The target is phosphoribosyl-dephospho-CoA transferase from Nitrobacteraceae, or possibly one domain of it. The site is a short loop and the helical stretches on either side, offering charged side chains, exposed backbone and a hydrophobic patch.

Target sequence: MSDPLIPLPLRPHDLLWIDEPRTLISDSSTPAWVFAALDAAPVVVVRRGRAAAGLIPVGIRGAARCERFAGAISVGSVTKRINPSDLLIARHEPSAARFAAIPALRGFSAVEAAWSELRLPWGPVGSVGFELATGIPAATVSSDLDLVIYAVSPLSERDGGALLQSVDAVDGVADIQVETPQGCFSLREYCDGRSLRRRLKTCDGSRLVRDPWSITEGDLQ

The starting design is an 89-residue helical minibinder: MFESLDRKLAEIARKLERLTVESSREEFEEVKRLLEEAMAEAKAVMREVEASGDSEPTLELAALMYEYLVFKAQRFKAYFRAFEHHHHQ

Predicted structure:
């Protein structure tokens, strides 16, 4: 049974089930593989960006790594929402065979153990997140493990560094993004300490900022 | 060689997906027994493979199945702690 409404705000990386794939809106003709992917799993990923009122910017992934398609869907077509952090509470458990075959799935289990006391919401994104949410194999032997941490309030460089260190031995952790109310940034870049300004990805593009939680006029392009 | 263990692993995964703080104590005890049995079986398989001088990929697979169970046991412990907190008097 699907939830009839999805509360706002939706966040980048949310997985959305949709009831009518043909309602997908795009600036160009939709490739056949997009509908094939949605027939297999009617699931889209919320993208960072802007869309007309009542629309959600989304992405669709195909079977091949190069198969990525950007579009938009109506809020009203959404029947279910899973945020990456929900996957720590409830998810499709990979089979032992999948676990044995896929390094990124093993890596996720190792990170979950290492971050068991992390109080910030966090979870897997990309192919691992998709597979855990849908039960459909998506991660491959070459997939990276991509993670998101949601930090409404500032995460210090010290606390961020401790998180990085705790998963330093986990193979395949490629990307750890921190989502703030202002945008997202790479945890590794943030904790590197080589620059006073860090790259923040916002709805209006990438910017160099001193504080990802508080953008000042001096930070704007 | 891994057929019985594989069936147990699949049952454990399915049952873990269904556990909540509102599940019965009996349901938690059942999963606990399954985990204990599967871990003992996985250890026995690893010993048998080592003793037979079997291929390194076969031993590696057995070890990964054991590791899988270790992580499932960790999730079970977290669920059980949440269950106990929910029902603590």
């Amino acid at each position: 049974m699907s939830d009839p409404l999805i509360p706002l705000p939706l966040r980048p990386h949310d997985l959305l089930w949709i009831d009518e794939p043909r309602t997908l809106i795009s600036d160009s003709s939709t490739p056949a593989w997009v509908f094939a992917a949605l027939d297999a799993a009617p699931v889209v990923v919320v993208r960072r960006g802007r869309a007309a009122a009542g629309l959600i910017p989304v992405g669709i992934r195909g079977a091949a790594r190069c198969e990525r398609f950007a579009g938009a869907i109506s809020v009203g077509s959404v029947t279910k929402r899973i945020n990456p952090s929900d996957l720590l509470i409830a998810r499709h458990e990979p089979s032992a065979a999948r676990f044995a075959a896929i390094p990124a799935l093993r890596g996720f289990s190792a990170v979950e153990a290492a971050w068991s006391e992390l109080r910030l919401p966090w979870g897997p994104v990309g192919s691992v997140g998709f597979e855990l949410a849908t039960g459909i194999p998506a991660a491959t032997v070459s997939s990276d493990l991509d993670l998101v941490i949601y930090a409404v309030s500032p995460l210090s460089e010290r606390d961020g560094g401790a998180l990085l260190q705790s998963v330093d031995a986990v193979d395949g952790v490629a990307d750890i993004q921190v989502e703030t109310p202002q945008g997202c940034f790479s945890l590794r870049e943030y904790c590197d300490g080589r620059s006073l300004r860090r790259r923040l990805k916002t709805c209006d593009g990438s910017r160099l900022v001193r504080d990802p939680w508080s953008i000042t006029e001096g930070d704007l392009q | 060689m891994f057929e019985s263990l594989d069936r147990k692993l699949a049952e454990i995964a399915r049952k873990l997906e269904r556990l909540t703080v509102e599940s019965s104590r009996e349901e938690f005890e059942e999963v606990k027994r399954l985990l204990e049995e599967a871990m003992a079986e996985a250890k026995a398989v690893m010993r048998e493979v080592e003793a037979s001088g079997d291929s390194e990929p076969t031993l590696e697979l057995a070890a990964l199945m054991y590791e899988y169970l270790v992580f499932k046991a960790q999730r079970f412990k977290a669920y059980f702690r949440a269950f106990e907190h929910h029902h603590h008097q």

On the target, the loop runs from Ala90 to Ser95, and the hydrophobic patch includes Ala96, Phe99 and Ala100. The binder meets this site with its first and third helices. Each trial makes one or more replacements in the incumbent, the best binder so far. All structures and outcomes are computed, so each verdict describes a modelled interface that no experiment has tested.

## Trial 1

What does Leu9Tyr/Glu67Val/Gln74Tyr do to the starting design?

Prediction: The combination is expected to be harmful. In helix 1, Tyr9 rests against target Ala96 as leucine did. In helix 3, Val67 keeps the contact with target Phe99, while Tyr74 loses glutamine's faint touch on target Ala113. These small differences do not explain the decline.

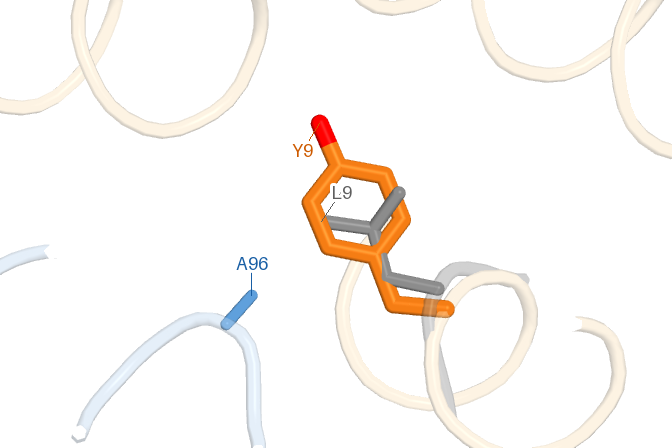
Leu9Tyr beside target Ala96, with the old side chain gray, the new one orange and the target blue. Each close-up shows one of several predicted models, with close polar atoms joined by dashes; some don't hold up in repeat predictions, and the text doesn't count them.

## Trial 2

How does Ala13Asn/Tyr68Thr/Tyr79Val fare?

Prediction: This set comes out as harmful. In the incumbent, Ala13 grazes target Glu93, and Tyr79 hydrogen-bonds to the backbone of target Ile89. Binder Tyr68 bonds to the backbone of target Pro94 while lying against Ser95, Ala96 and Phe99. The variant cannot be placed reliably. Threonine and valine may be too short to stand in for the tyrosines, but no single replacement can be blamed.

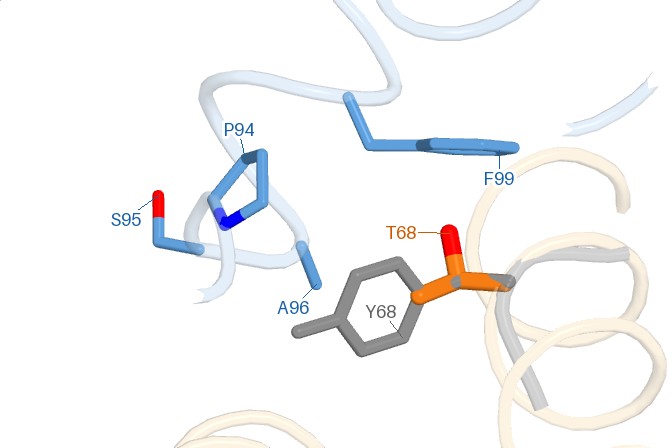
Tyr68Thr, laid onto the earlier design's pose, with target Pro94, Ser95, Ala96 and Phe99.

## Trial 3

What follows from Arg75Gln, in helix 3?

Prediction: The replacement is predicted to be very harmful. Binder Arg75 forms salt bridges with target Glu93 and Glu112, hydrogen-bonds to the backbone of Leu88, and lies against Arg91 despite their shared charge. With glutamine, the binding geometry becomes uncertain, probably because a shorter, neutral side chain cannot sustain that network.

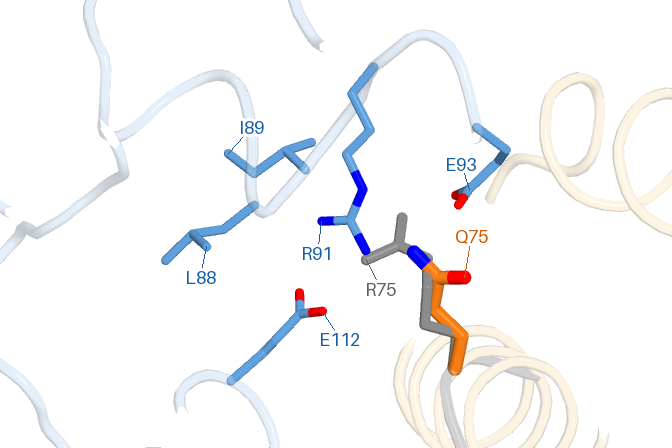
Arg75Gln, overlaid on the earlier pose, with target Leu88, Ile89, Arg91, Glu93 and Glu112.

## Trial 4

Where does Glu17Thr/Tyr68Met/Tyr79Ser rank?

Prediction: Far below the incumbent, as a strongly harmful set. Glu17, in binder helix 1, normally lies against target His92 and Glu93 and bonds to the latter's backbone. The variant has no dependable placement. Methionine lacks the hydroxyl of Tyr68, and the other two replacements shorten their side chains, so several bonds to the target backbone may fail together.

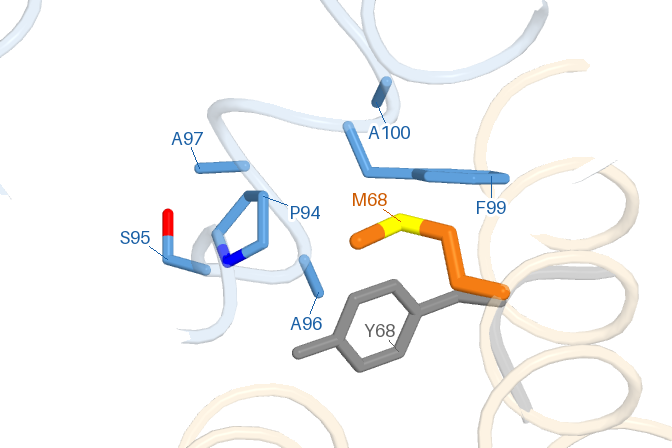
Tyr68Met, superimposed on the earlier pose, near target Pro94, Ser95, Ala96 and Phe99.

## Trial 5

What is the effect of Glu17Ser/Phe71Leu/Arg75Lys?

Prediction: Together they are very harmful, and the modelled complex is unreliable. Binder Phe71 ordinarily nestles against target Phe99, Ser109 and Ala110, a surface that leucine may cover less well. Lysine keeps the charge of binder Arg75 but lacks its broad, forked hydrogen-bonding group. This trial cannot separate the effects.

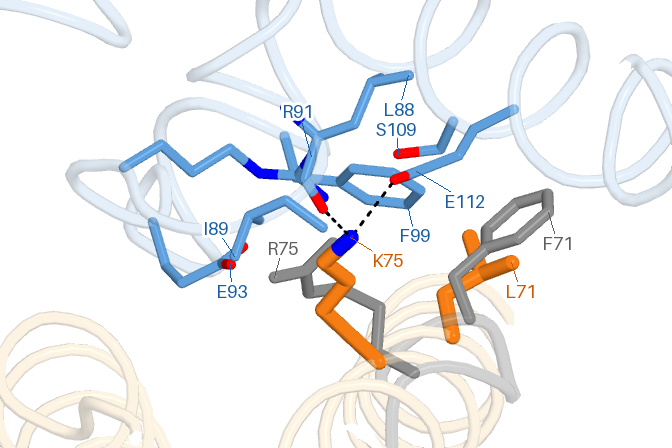
Arg75Lys and Phe71Leu among target residues including Leu88, Glu93, Phe99 and Glu112.

## Trial 6

And what about Glu17Ser/Phe71Leu/His85Tyr?

Prediction: This set is also severely harmful. Binder His85 has no lasting contact with the target, so the contacts at stake belong to Glu17 and Phe71. Keeping binder Arg75 is not enough to give a trustworthy arrangement.

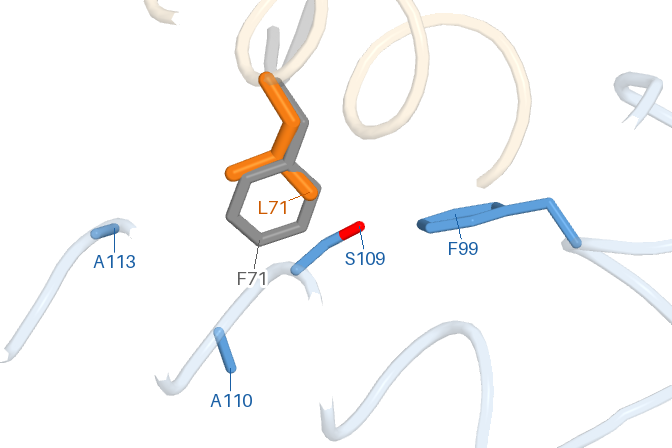
Phe71Leu with target Phe99, Ser109, Ala110 and Ala113.

## Trial 7

How does the design respond to Glu67Trp?

Prediction: Tryptophan is expected to be very harmful here. The original glutamate sits against target Phe99, whereas the variant finds no convincing position. An aromatic neighbor does not guarantee room for another ring, and the bulky indole may crowd this part of the interface.

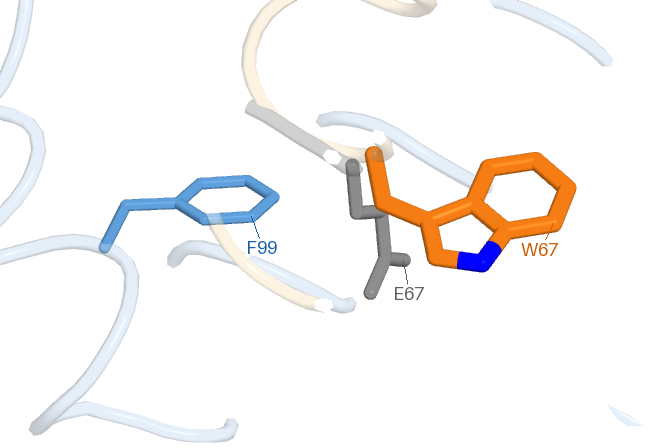
Glu67Trp next to target Phe99.

## Trial 8

What happens with Lys72His, in helix 3?

Prediction: The change is highly harmful. Binder Lys72 lies along target Glu93 and forms a salt bridge with it. Histidine is shorter and mostly uncharged at neutral pH, so loss of that pairing plausibly explains why the variant cannot be placed with confidence.

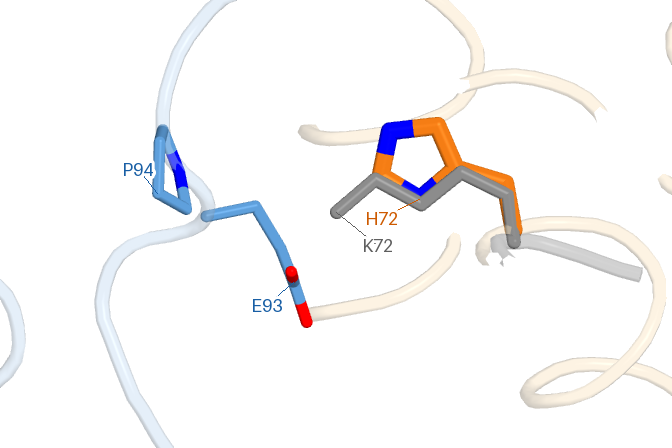
Lys72His, laid onto the earlier pose, with target Glu93 and Pro94.

## Trial 9

What does Phe71Leu do alone?

Prediction: Even alone it is very harmful, leaving the binder's position in doubt. Leucine is hydrophobic too, which suggests that the surface formed by target Phe99, Ser109 and Ala110 needs the size or flatness of a ring. This replacement could account for trials 5 and 6, though that does not clear its companions.

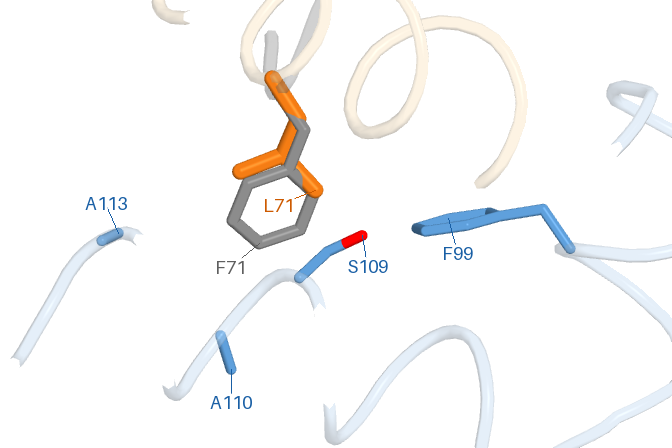
Phe71Leu facing target Phe99, Ser109, Ala110 and Ala113.

## Trial 10

How does Leu61Ile, in helix 3, compare with the incumbent?

Prediction: It is computed to be very harmful. Binder Leu61 only brushes target Ala100, yet its isomer yields no reliable complex. Isoleucine branches nearer the backbone and suits helices less well, but the contacts do not explain so large a drop.

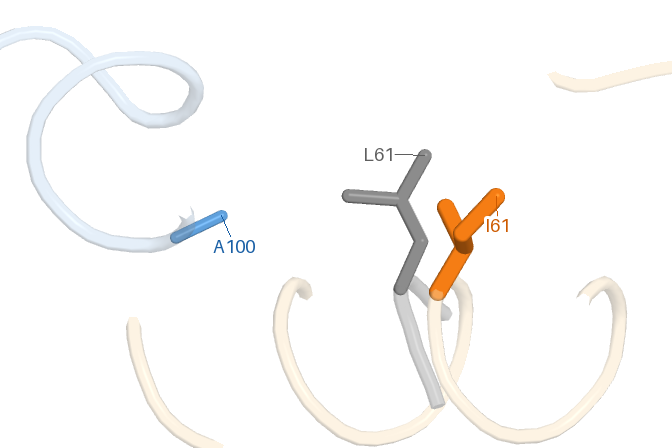
Leu61Ile beside target Ala100.

## Trial 11

What if the replacement is Leu61Lys?

Prediction: Lysine is strongly harmful as well. It puts a charge where leucine skimmed target Ala100, and the binding mode is again unresolved. Since uncharged isoleucine also fares badly, charge is unlikely to be the whole reason.

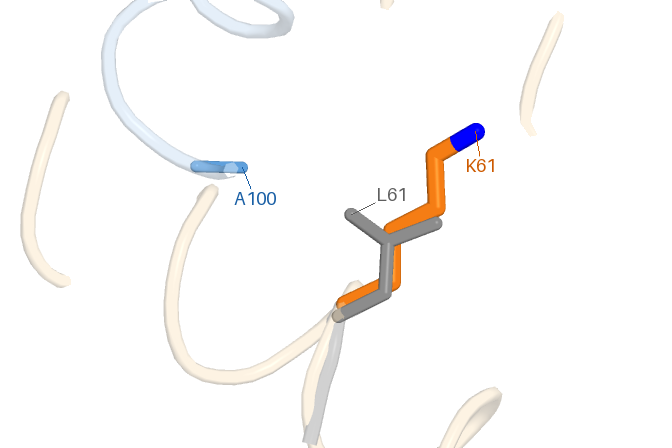
Leu61Lys, overlaid on the earlier pose, near target Ala100.

## Trial 12

What does an aromatic ring do there, in Leu61Tyr?

Prediction: It too is very harmful, with no credible placement. Branched, charged and aromatic substitutes all fall far short. Leucine may support the binder's own fold in a way that its slight contact with target Ala100 does not reveal.

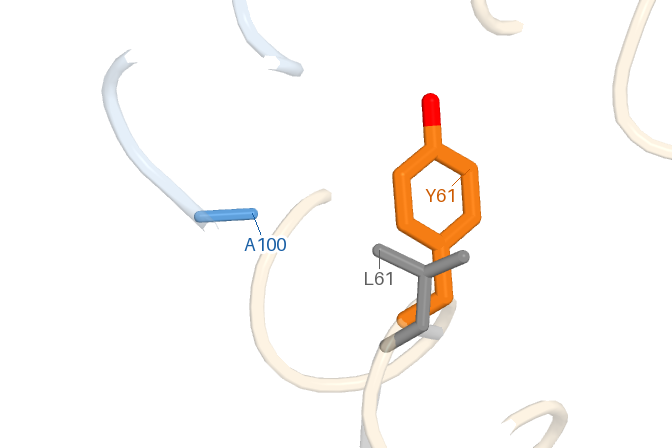
Leu61Tyr, superimposed on the earlier pose, with target Ala100.

## Trial 13

How does Glu67Gln turn out?

Prediction: The replacement is predicted to be helpful, and it is carried forward in a new incumbent. Glutamine rests against target Phe99 just as glutamate did. It likely gains by keeping nearly the same shape while removing a charge beside a hydrophobic ring. Tryptophan also removes the charge, but adds much more bulk.

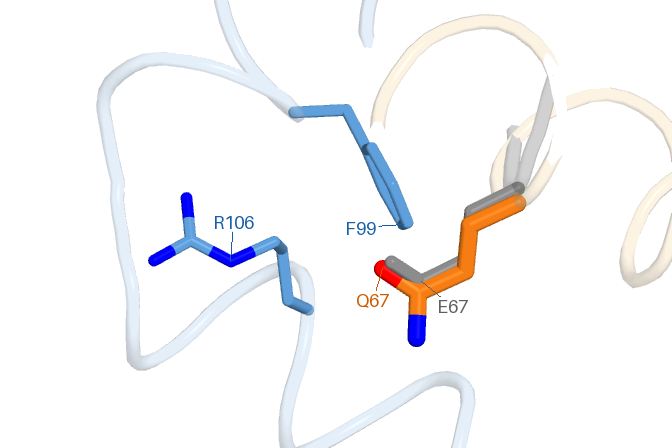
Glu67Gln with target Phe99 and Arg106.

## Trial 14

What does Glu17Ser do by itself?

Prediction: It is harmful, so the incumbent keeps glutamate. Serine preserves the hydrogen bond to the backbone of target Glu93 but gives up the packing against His92 and Glu93. That smaller footprint may be the cost.

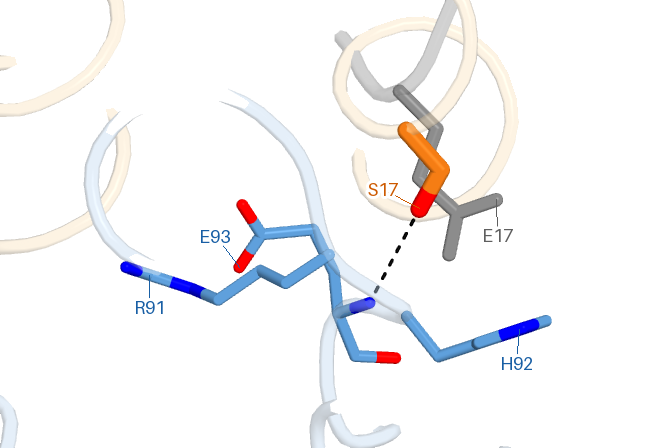
Glu17Ser beside target Arg91, His92 and Glu93.

## Trial 15

Where does Lys72Arg land?

Prediction: It is expected to be harmless, ranking about level with the incumbent, which keeps lysine. Arginine retains the salt bridge to target Glu93 and adds a hydrogen bond to Ser109, but sits near the target's positive Arg91. Gain and repulsion may cancel. Taken with the histidine result, this suggests that a long, positive side chain is what matters.

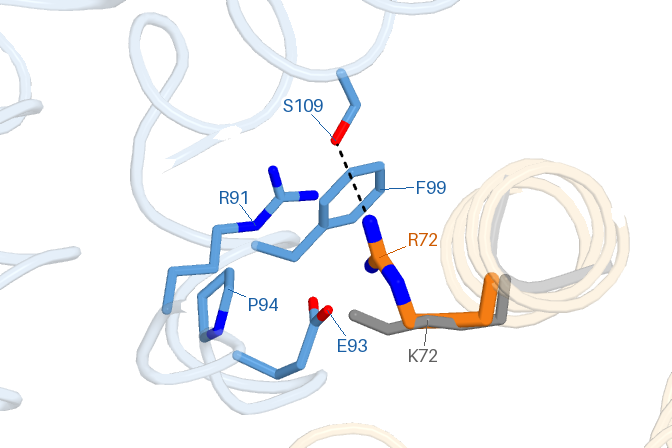
Lys72Arg among target residues including Arg91, Glu93 and Ser109.

## Trial 16

What comes of Met65Tyr, in helix 3?

Prediction: Tyrosine is helpful and joins Gln67 in the incumbent. Methionine makes no consistent contact with the target, whereas the new ring lies against target Ala96. Alanine's small side chain leaves room for a ring to approach, so the gain probably comes from covering more hydrophobic surface.

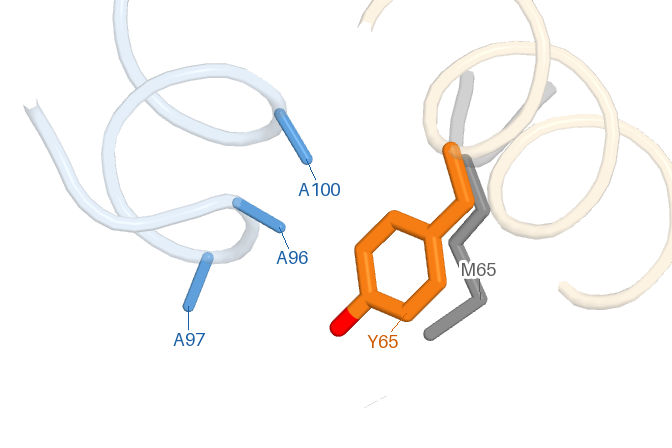
Met65Tyr with target Ala96, Ala97 and Ala100.

## Trial 17

What is the verdict on Glu17Ser/Gln74Ala/Tyr79Leu?

Prediction: The set is predicted to be very helpful, and all three replacements are kept. Ser17 retains only the bond to the backbone of target Glu93, and Ala74 loses the glancing contact with target Ala113. Leu79 trades a hydrogen bond to target Ile89 for a light touch. Binder Phe71 also loses a contact it had with target Ala113.

These losses do not explain the gain. Alanine and leucine both favor helices and might steady helix 3, but neither is tested alone. Glu17Ser by itself is harmful in an earlier incumbent, so the credit belongs only to the combination.

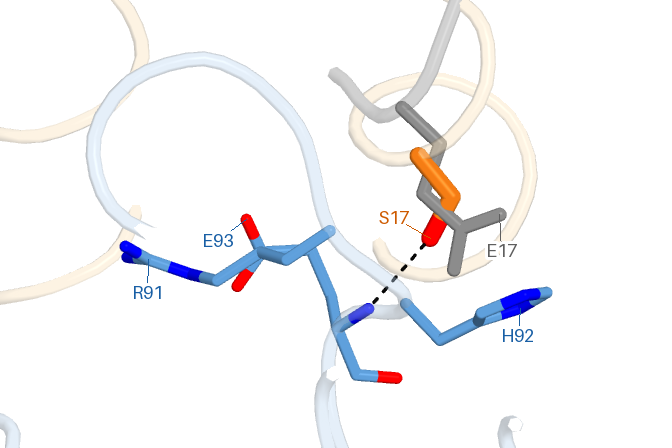
Glu17Ser near target Arg91, His92 and Glu93.

## What the predictions favor

The best design carries Glu17Ser/Met65Tyr/Glu67Gln/Gln74Ala/Tyr79Leu. It ranks far above the start, and its interface is modelled with confidence.

Final sequence: MFESLDRKLAEIARKLSRLTVESSREEFEEVKRLLEEAMAEAKAVMREVEASGDSEPTLELAALYYQYLVFKAARFKALFRAFEHHHHQ

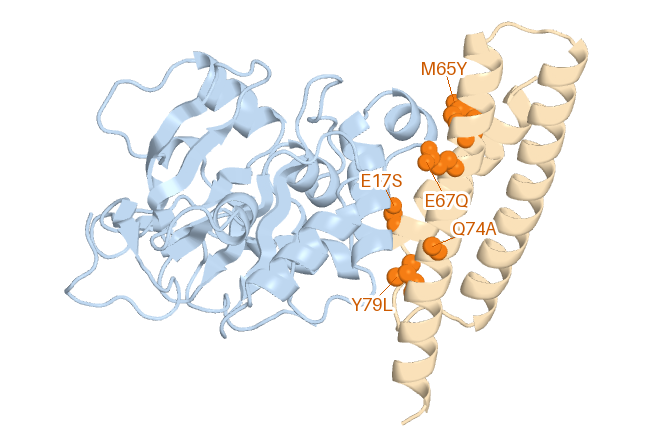
The whole final complex, with the target pale blue, the binder pale orange and side chains that differ from the start as orange spheres.

The predictions favor a binder helix that offers long, positive side chains to the target's loop and rings to the patch beside it. Binder Arg75 and either lysine or arginine at 72 pair with target Glu93, and in the final model Arg75 also bonds to the backbones of target Leu88 and Ile89. Binder Phe71 covers target Phe99, Ser109 and Ala110. Binder Tyr68 combines packing with a backbone hydrogen bond, although it is only ever replaced alongside other residues.

Around this core, the models prefer neutral Gln67 against target Phe99 and Tyr65 against target Ala96, with binder Leu9 and Leu64 supplying further packing. Ser17, Ala74 and Leu79 are favored as a group. In the binder, the predictions argue against shorter, neutral residues at 72 or 75, leucine at 71, tryptophan at 67, and replacing Leu61, however little it appears to touch the target.